Engineer: The target is the VapC9 PIN-like domain-containing protein from Ignisphaera aggregans: MEISWMGASSRLDKLNCIAVVDTSIILLISLKEASLDDLINLIPSCNIAILTPILDELKAIASKNNTKKSYIAKWALENLLKFFSIIEISVSKQKDVDDIIIEFVDSIKNTKKTLIVTADLELKKKALERGINVIWYRKERRGFEILVNEL

The starting nanobody, numbered sequentially rather than by an antibody scheme, is: QVQLVESGGGLVQAGDSLRLACAASGIAFRFATVGWFRQAPGKEREYIARIEAVGDSTYYADSVKGRYTISRDNAKNTAYLQMNSLKPEDTANYYCAAALNIIIRGDRVAIEYWGQGTQVTVSS

This is the structural model for those sequences.
Amino acid sequence: MEISWMGASSRLDKLNCIAVVDTSIILLISLKEASLDDLINLIPSCNIAILTPILDELKAIASKNNTKKSYIAKWALENLLKFFSIIEISVSKQKDVDDIIIEFVDSIKNTKKTLIVTADLELKKKALERGINVIWYRKERRGFEILVNEL
Amino acid sequence: QVQLVESGGGLVQAGDSLRLACAASGIAFRFATVGWFRQAPGKEREYIARIEAVGDSTYYADSVKGRYTISRDNAKNTAYLQMNSLKPEDTANYYCAAALNIIIRGDRVAIEYWGQGTQVTVSS
Repeated sequence: MEISWMGASSRLDKLNCIAVVDTSIILLISLKEASLDDLINLIPSCNIAILTPILDELKAIASKNNTKKSYIAKWALENLLKFFSIIEISVSKQKDVDDIIIEFVDSIKNTKKTLIVTADLELKKKALERGINVIWYRKERRGFEILVNEL
Repeated sequence: QVQLVESGGGLVQAGDSLRLACAASGIAFRFATVGWFRQAPGKEREYIARIEAVGDSTYYADSVKGRYTISRDNAKNTAYLQMNSLKPEDTANYYCAAALNIIIRGDRVAIEYWGQGTQVTVSS
């Protein structure tokens, strides 16, 4: 992973809010079941981001030949990534991606407004147990819901 | 607030060793690349060592290769620079830095944090 050291902590260290999406959300948007515009409008002040392990998962799904899921992942890679910030991190390939997301957000939640966007029940539960704000995709409403204590 | 604080600098004699520490708070340290830089009076800042967050991936400038070792302890949010066989030309202000890359609309941009520096002076 190459870093181009600029020698200045400029405007980019002032990202005020980071919303990390998981693979479930990206696939749902690619399927047109979840609306990216609805998500953007719900959190207009946040950068919607993915971590590189999520990008790697998408690439792996897309590389499988001629399955419906591979076409959904290919479409997301070609059409959706330009709307996401990508946070480059190095992690062991054996590590569970949900745990990587939790660890990343947990490590910065006290210095950056952060939240996780997911339709995965297990990730939602893990995040709430750590006091991490969650945007939950609710399939019966085809929409996003904020799950956060207002403390 | 993100802070990086260097420590361990001082005055030593040629041939001595020193260990610098870079303690971090308020950053996703375990996921960040940590770099060490040095700047001697009247000279440009030199990029001397790097350790990535995971694995064995390190870099050393030729000027310090074989004499310096970078390491990290993620549980303590601290990186270290072990400096052996110090020479007068190693005299400099030493800075640690930590960074993550973000790609925004195809543009790779680093989020960087820099320490205040710690002085190392090597007398002959």

Where do they meet?

Analyst: Binder CDR1 lies against the target helix bearing Glu103 and Phe104. CDR3 pairs with the target strand around Ile86 and Glu88, and joins the framework in surrounding target Trp5. All structures and outcomes here are computed, with no experimental confirmation.

Engineer: Imagine the binder with Phe31Leu, Gly35Pro and Ile104Gly. How does its affinity compare?

Analyst: Predicted affinity is far lower, with no reliable pose. In the template, our best design so far, CDR1's Phe31 rests against target Ile89, Val91, Glu103 and Phe104. Leucine may fill that space poorly, or proline may distort the nanobody's fold.

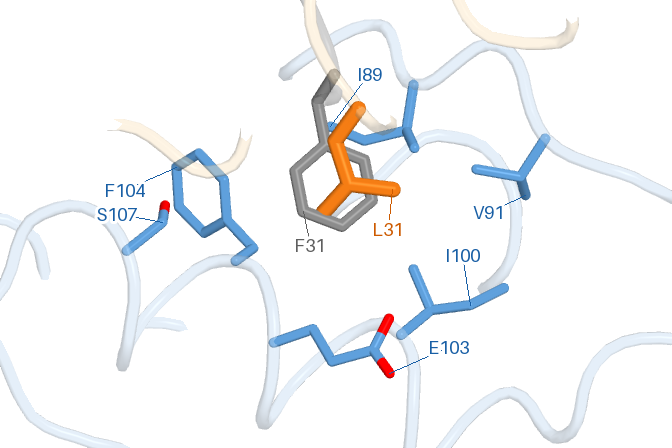
Phe31Leu near target Ile89, Val91 and Phe104, with the old side chain gray, the new orange and target residues blue. Each close-up shows one of several predicted models, with close polar atoms joined by dashes; a bond that most other predictions lack is treated as absent in the text.

Engineer: I'm worried Arg30Gln, Leu100Pro and Ile104Thr might wreck binding. Should I be?

Analyst: Yes, binding is predicted to worsen greatly, and no convincing complex forms. Glutamine cannot keep Arg30's salt bridge to target Glu103. The two CDR3 residues only graze the target, though proline could bend that loop.

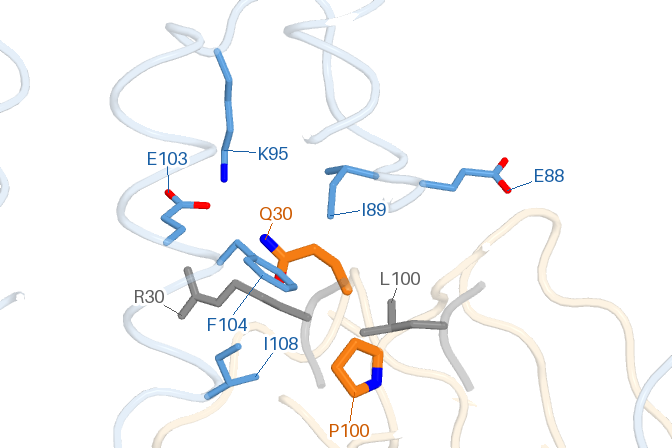
Arg30Gln and Leu100Pro near target Glu103, Glu88 and Ile89.

Engineer: What are Asp107Arg and Glu112Val likely to do?

Analyst: Likely enhance binding, by the prediction, so this becomes the template. In CDR3, position 107 makes no lasting contact either way. Val112 gives up glutamate's hydrogen bonds to the target backbone at Met6 and Gly7 but still touches Trp5, while binder Trp114 picks up Met6. A nonpolar neighbor may suit Trp5, though neither change is tested alone.

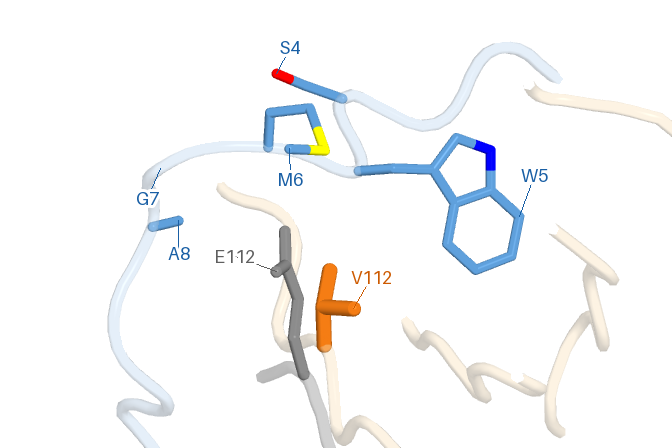
Glu112Val beside target Trp5, Met6 and Gly7.

Engineer: In which direction do Phe31Arg, Val54Ile and Asn101Tyr push binding?

Analyst: Steeply downward in the model, which finds no dependable pose. Asn101 in CDR3 holds target Glu88 through backbone and side-chain hydrogen bonds, where tyrosine may not fit. Arginine brings charge to Phe31's largely greasy patch, and isoleucine enlarges a CDR2 contact with target Ser90 and Val91.

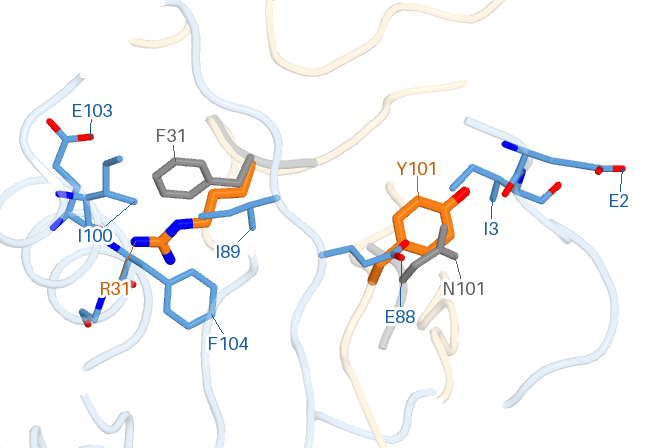
Asn101Tyr and Phe31Arg laid onto the template's pose, near target Glu88 and Phe104.

Engineer: Are Ile103Phe, Ile111Val and Tyr113Arg harmful or helpful?

Analyst: Harmful, the prediction suggests. Binder Phe103 keeps the backbone pairing with target Ile86. However, the shorter Val111 touches target Ser10 instead of Leu12, and Arg113 loses tyrosine's hydrogen bond to target Asp13. Binder Arg108 also switches its salt bridge from Glu88 to Glu2. Weaker CDR3 anchoring may be the cause.

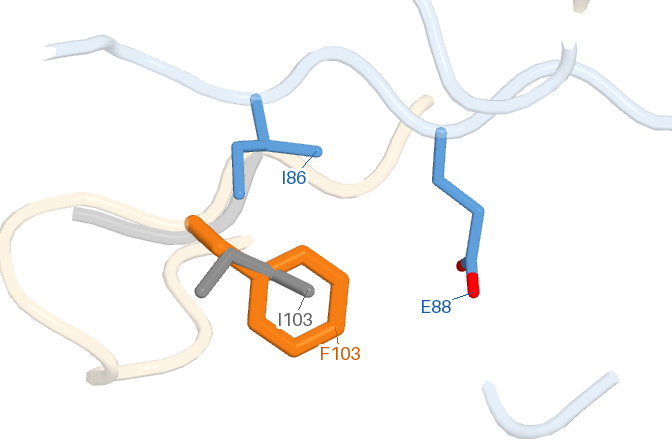
Ile103Phe beside target Ile86 and Glu88.

Engineer: Suppose the template carries Ile27Gly, Gly35Arg and Asn101Asp. How does affinity compare?

Analyst: It is predicted to be much lower, without a settled pose. Aspartate has asparagine's shape but could repel target Glu88. Ile27 and Gly35 scarcely meet the target, yet removing one side chain and adding a bulky one could disturb the binder's structure.

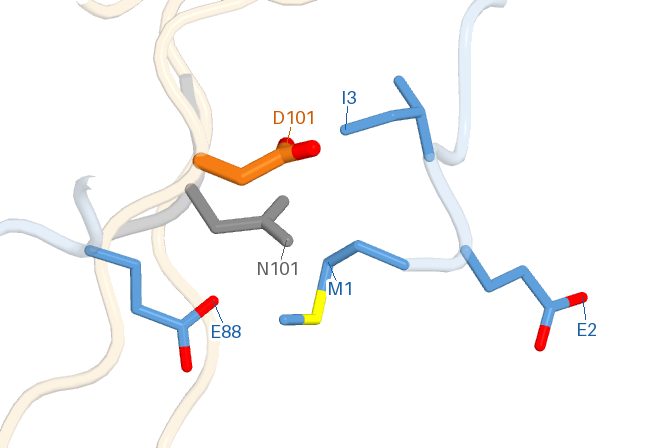
Asn101Asp laid onto the template's pose, near target Glu2 and Glu88.

Engineer: Should I worry about Val54Ile, Asn101Val and Tyr113Leu?

Analyst: Yes, modelled binding drops sharply, and the binder's placement is uncertain. Valine's side chain cannot hydrogen-bond to target Glu88, nor leucine's to target Asp13. Ile54 again accompanies a change at 101, so its own effect is unknown.

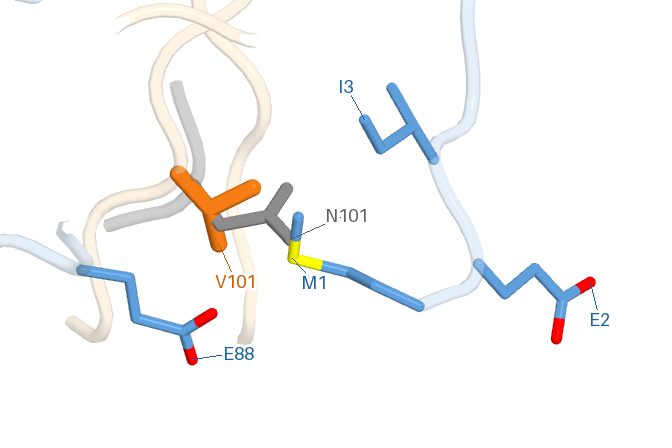
Asn101Val near target Glu2 and Glu88.

Engineer: What would Ala98Leu, Asn101Ala and Tyr113Phe probably do?

Analyst: Greatly diminish predicted binding, again with no trustworthy pose. Leucine adds bulk near target Trp5, and phenylalanine lacks the hydroxyl for target Asp13. Large, acidic, branched and small replacements for Asn101 all fare badly, suggesting that its amide matters, although each comes with other changes.

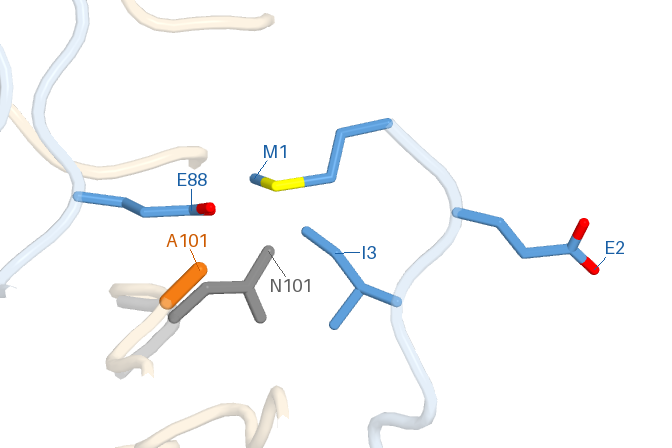
Asn101Ala near target Glu2 and Glu88.

Engineer: Which way do Arg30Lys, Arg105Gly and Ile111Tyr move binding?

Analyst: Upward, as predicted, and all three enter the template. Lys30 preserves the salt bridge to target Glu103. Tyr111 spreads across target Ser10, Arg11 and Leu12, where isoleucine reaches only Leu12. Position 105 has no stable contact before or after. Broader packing may contribute, but the credit can't be divided.

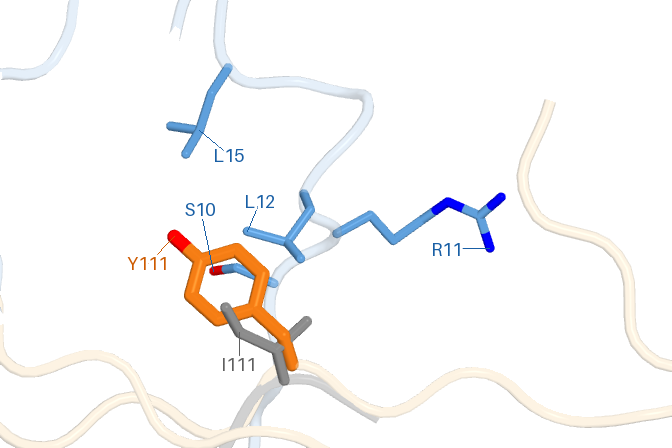
Ile111Tyr against target Ser10, Arg11 and Leu12.

Engineer: Do Ala28Pro, Phe31Met and Ala110Gly hurt or help?

Analyst: They hurt predicted binding badly. Met31 keeps phenylalanine's partners, and Pro28 adds target Ile108 to its Phe104 contact. Gly110, though, loses alanine's packing on target Ser4 and backbone hydrogen bond with Ser10. Binder Trp114 also leaves target Trp5, so a looser CDR3 base is one possible explanation.

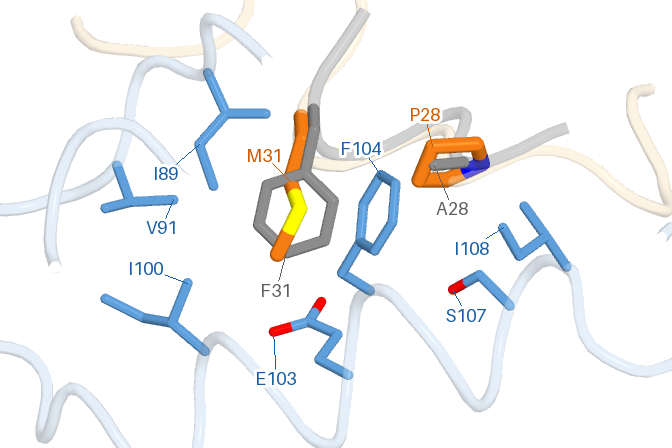
Phe31Met and Ala28Pro near target Val91, Phe104 and Ile108.

Engineer: Picture the template with Ala28Leu, Ala32Phe and Ala53Ser. What happens to affinity?

Analyst: Predicted affinity is higher, making this the template. Leu28 trades target Phe104 for Glu103 and Ser107, and binder Lys30 now packs against Glu103 too. Phe32 makes no persistent contact, and position 53 still just brushes target Ser90. CDR1 may sit more snugly on the helix.

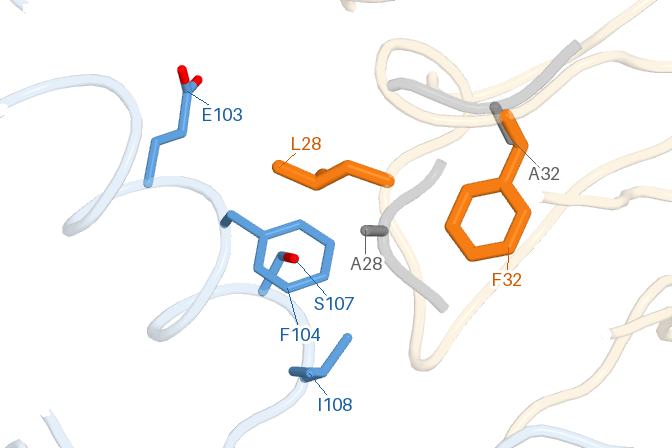
Ala28Leu and Ala32Phe near target Glu103, Phe104 and Ser107.

Engineer: Could Ile27Leu and Ser53Ala ruin binding?

Analyst: Yes, it is predicted to become far worse. Position 27 still only skims target Ser107, and Ala53 actually gains a backbone hydrogen bond to target Ser90. Elsewhere, binder Ala99 loses target Ile3 and Asn101 loses its bond to Glu2. The local contacts don't explain so large a drop.

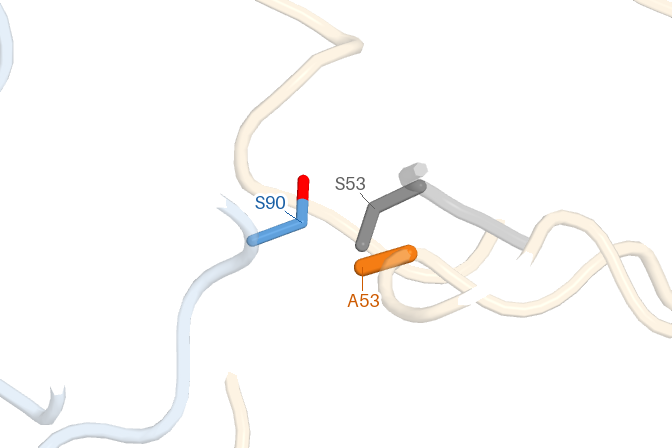
Ser53Ala beside target Ser90.

Engineer: What's the likely effect of Ala97Tyr, Ile102Phe and Ile103Asn?

Analyst: A large loss of predicted binding, with a shifted pose. Phe102 still meets target Ile87. Asn103 keeps its backbone pairing but swaps nonpolar packing for a hydrogen bond to target Glu88. Tyr97 loses alanine's contact with target Trp5, and binder Thr33 loses Ile3 and Trp5. Tyrosine may be too large there.

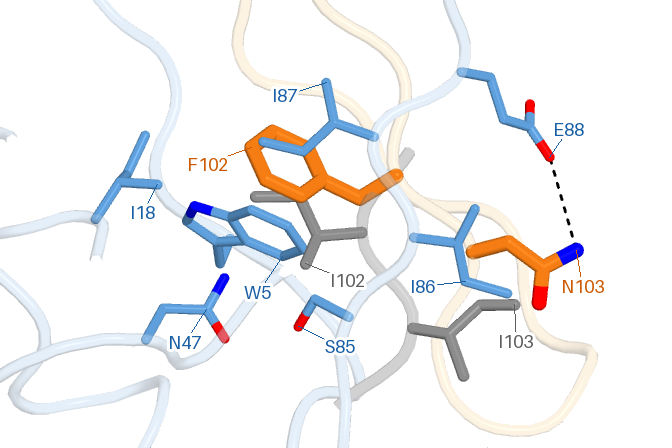
Ile103Asn and Ile102Phe near target Ile86, Ile87 and Glu88.

Engineer: Where do Tyr111Ile and Val112Glu push binding?

Analyst: Essentially nowhere in the prediction, so the template stays. Both restore starting residues. Ile111 keeps target Leu12 but loses Leu15, while Glu112 hydrogen-bonds to target Trp5 instead of packing on it. Binder Arg50 also engages Trp5, perhaps compensating. This cautions against crediting the earlier gains to Tyr111 and Val112.

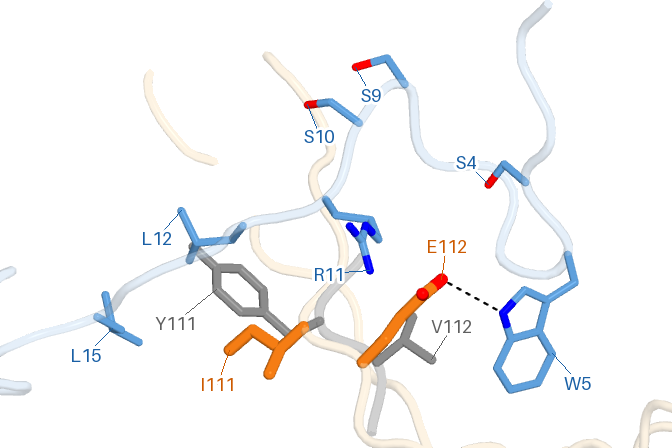
Val112Glu and Tyr111Ile near target Trp5, Arg11 and Leu12.

Engineer: Are Ala98Ile, Tyr111Met and Tyr113Val damaging or useful?

Analyst: Neither, by the prediction, and they aren't kept. Met111 covers target Leu12 and Leu15 as tyrosine does, and Ile98 remains marginal to target Trp5. Val113 loses tyrosine's contact with Leu12, possibly offset by new CDR1 contacts with target Ser107 and Ile108.

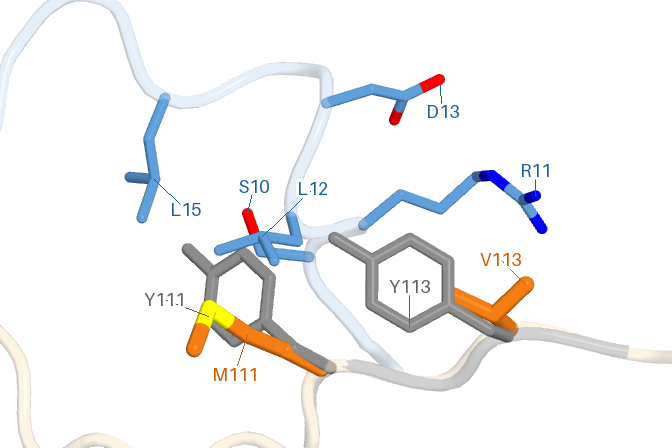
Tyr111Met and Tyr113Val near target Leu12, Asp13 and Leu15.

Engineer: Which design comes out best overall?

Analyst: The one carrying Ala28Leu, Arg30Lys, Ala32Phe, Ala53Ser, Arg105Gly, Asp107Arg, Ile111Tyr and Glu112Val: QVQLVESGGGLVQAGDSLRLACAASGILFKFFTVGWFRQAPGKEREYIARIESVGDSTYYADSVKGRYTISRDNAKNTAYLQMNSLKPEDTANYYCAAALNIIIGGRRVAYVYWGQGTQVTVSS

It is predicted to bind far better than the start, with moderate confidence in the interface.

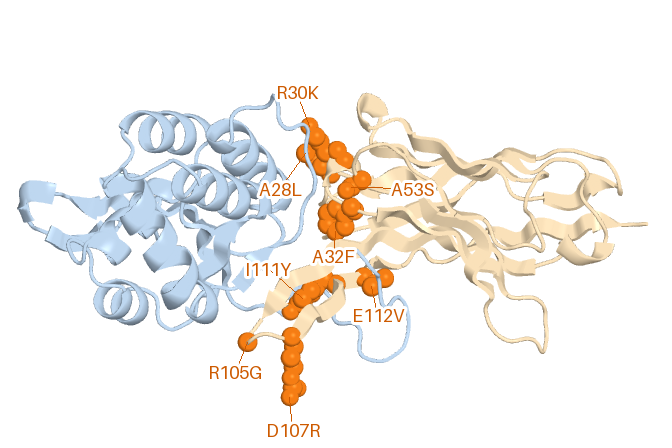
The final complex, target pale blue and binder pale orange, with changed side chains as orange spheres.

Engineer: So what does this target want from a binder?

Analyst: The predictions favor CDR3 paired along target Ile86 to Glu88, with binder Asn101 supplying an amide, Ile103 nonpolar packing and Arg108 a salt bridge. They favor an aromatic at binder 31 against target Ile89, Val91 and Phe104, plus a positive charge at 30 and leucine at 28 beside target Glu103. Target Trp5 is best enclosed by small Ala97 and Ala99 and aromatic Phe37, Tyr47 and Trp114. Binder 111 accepts various sizeable hydrophobic side chains reaching target Leu12, and 112 appears flexible.

They disfavor replacing Asn101 or Phe31, bulk at 97, glycine at 110, and proline in these loops. Since every change comes with others, these preferences remain inferences.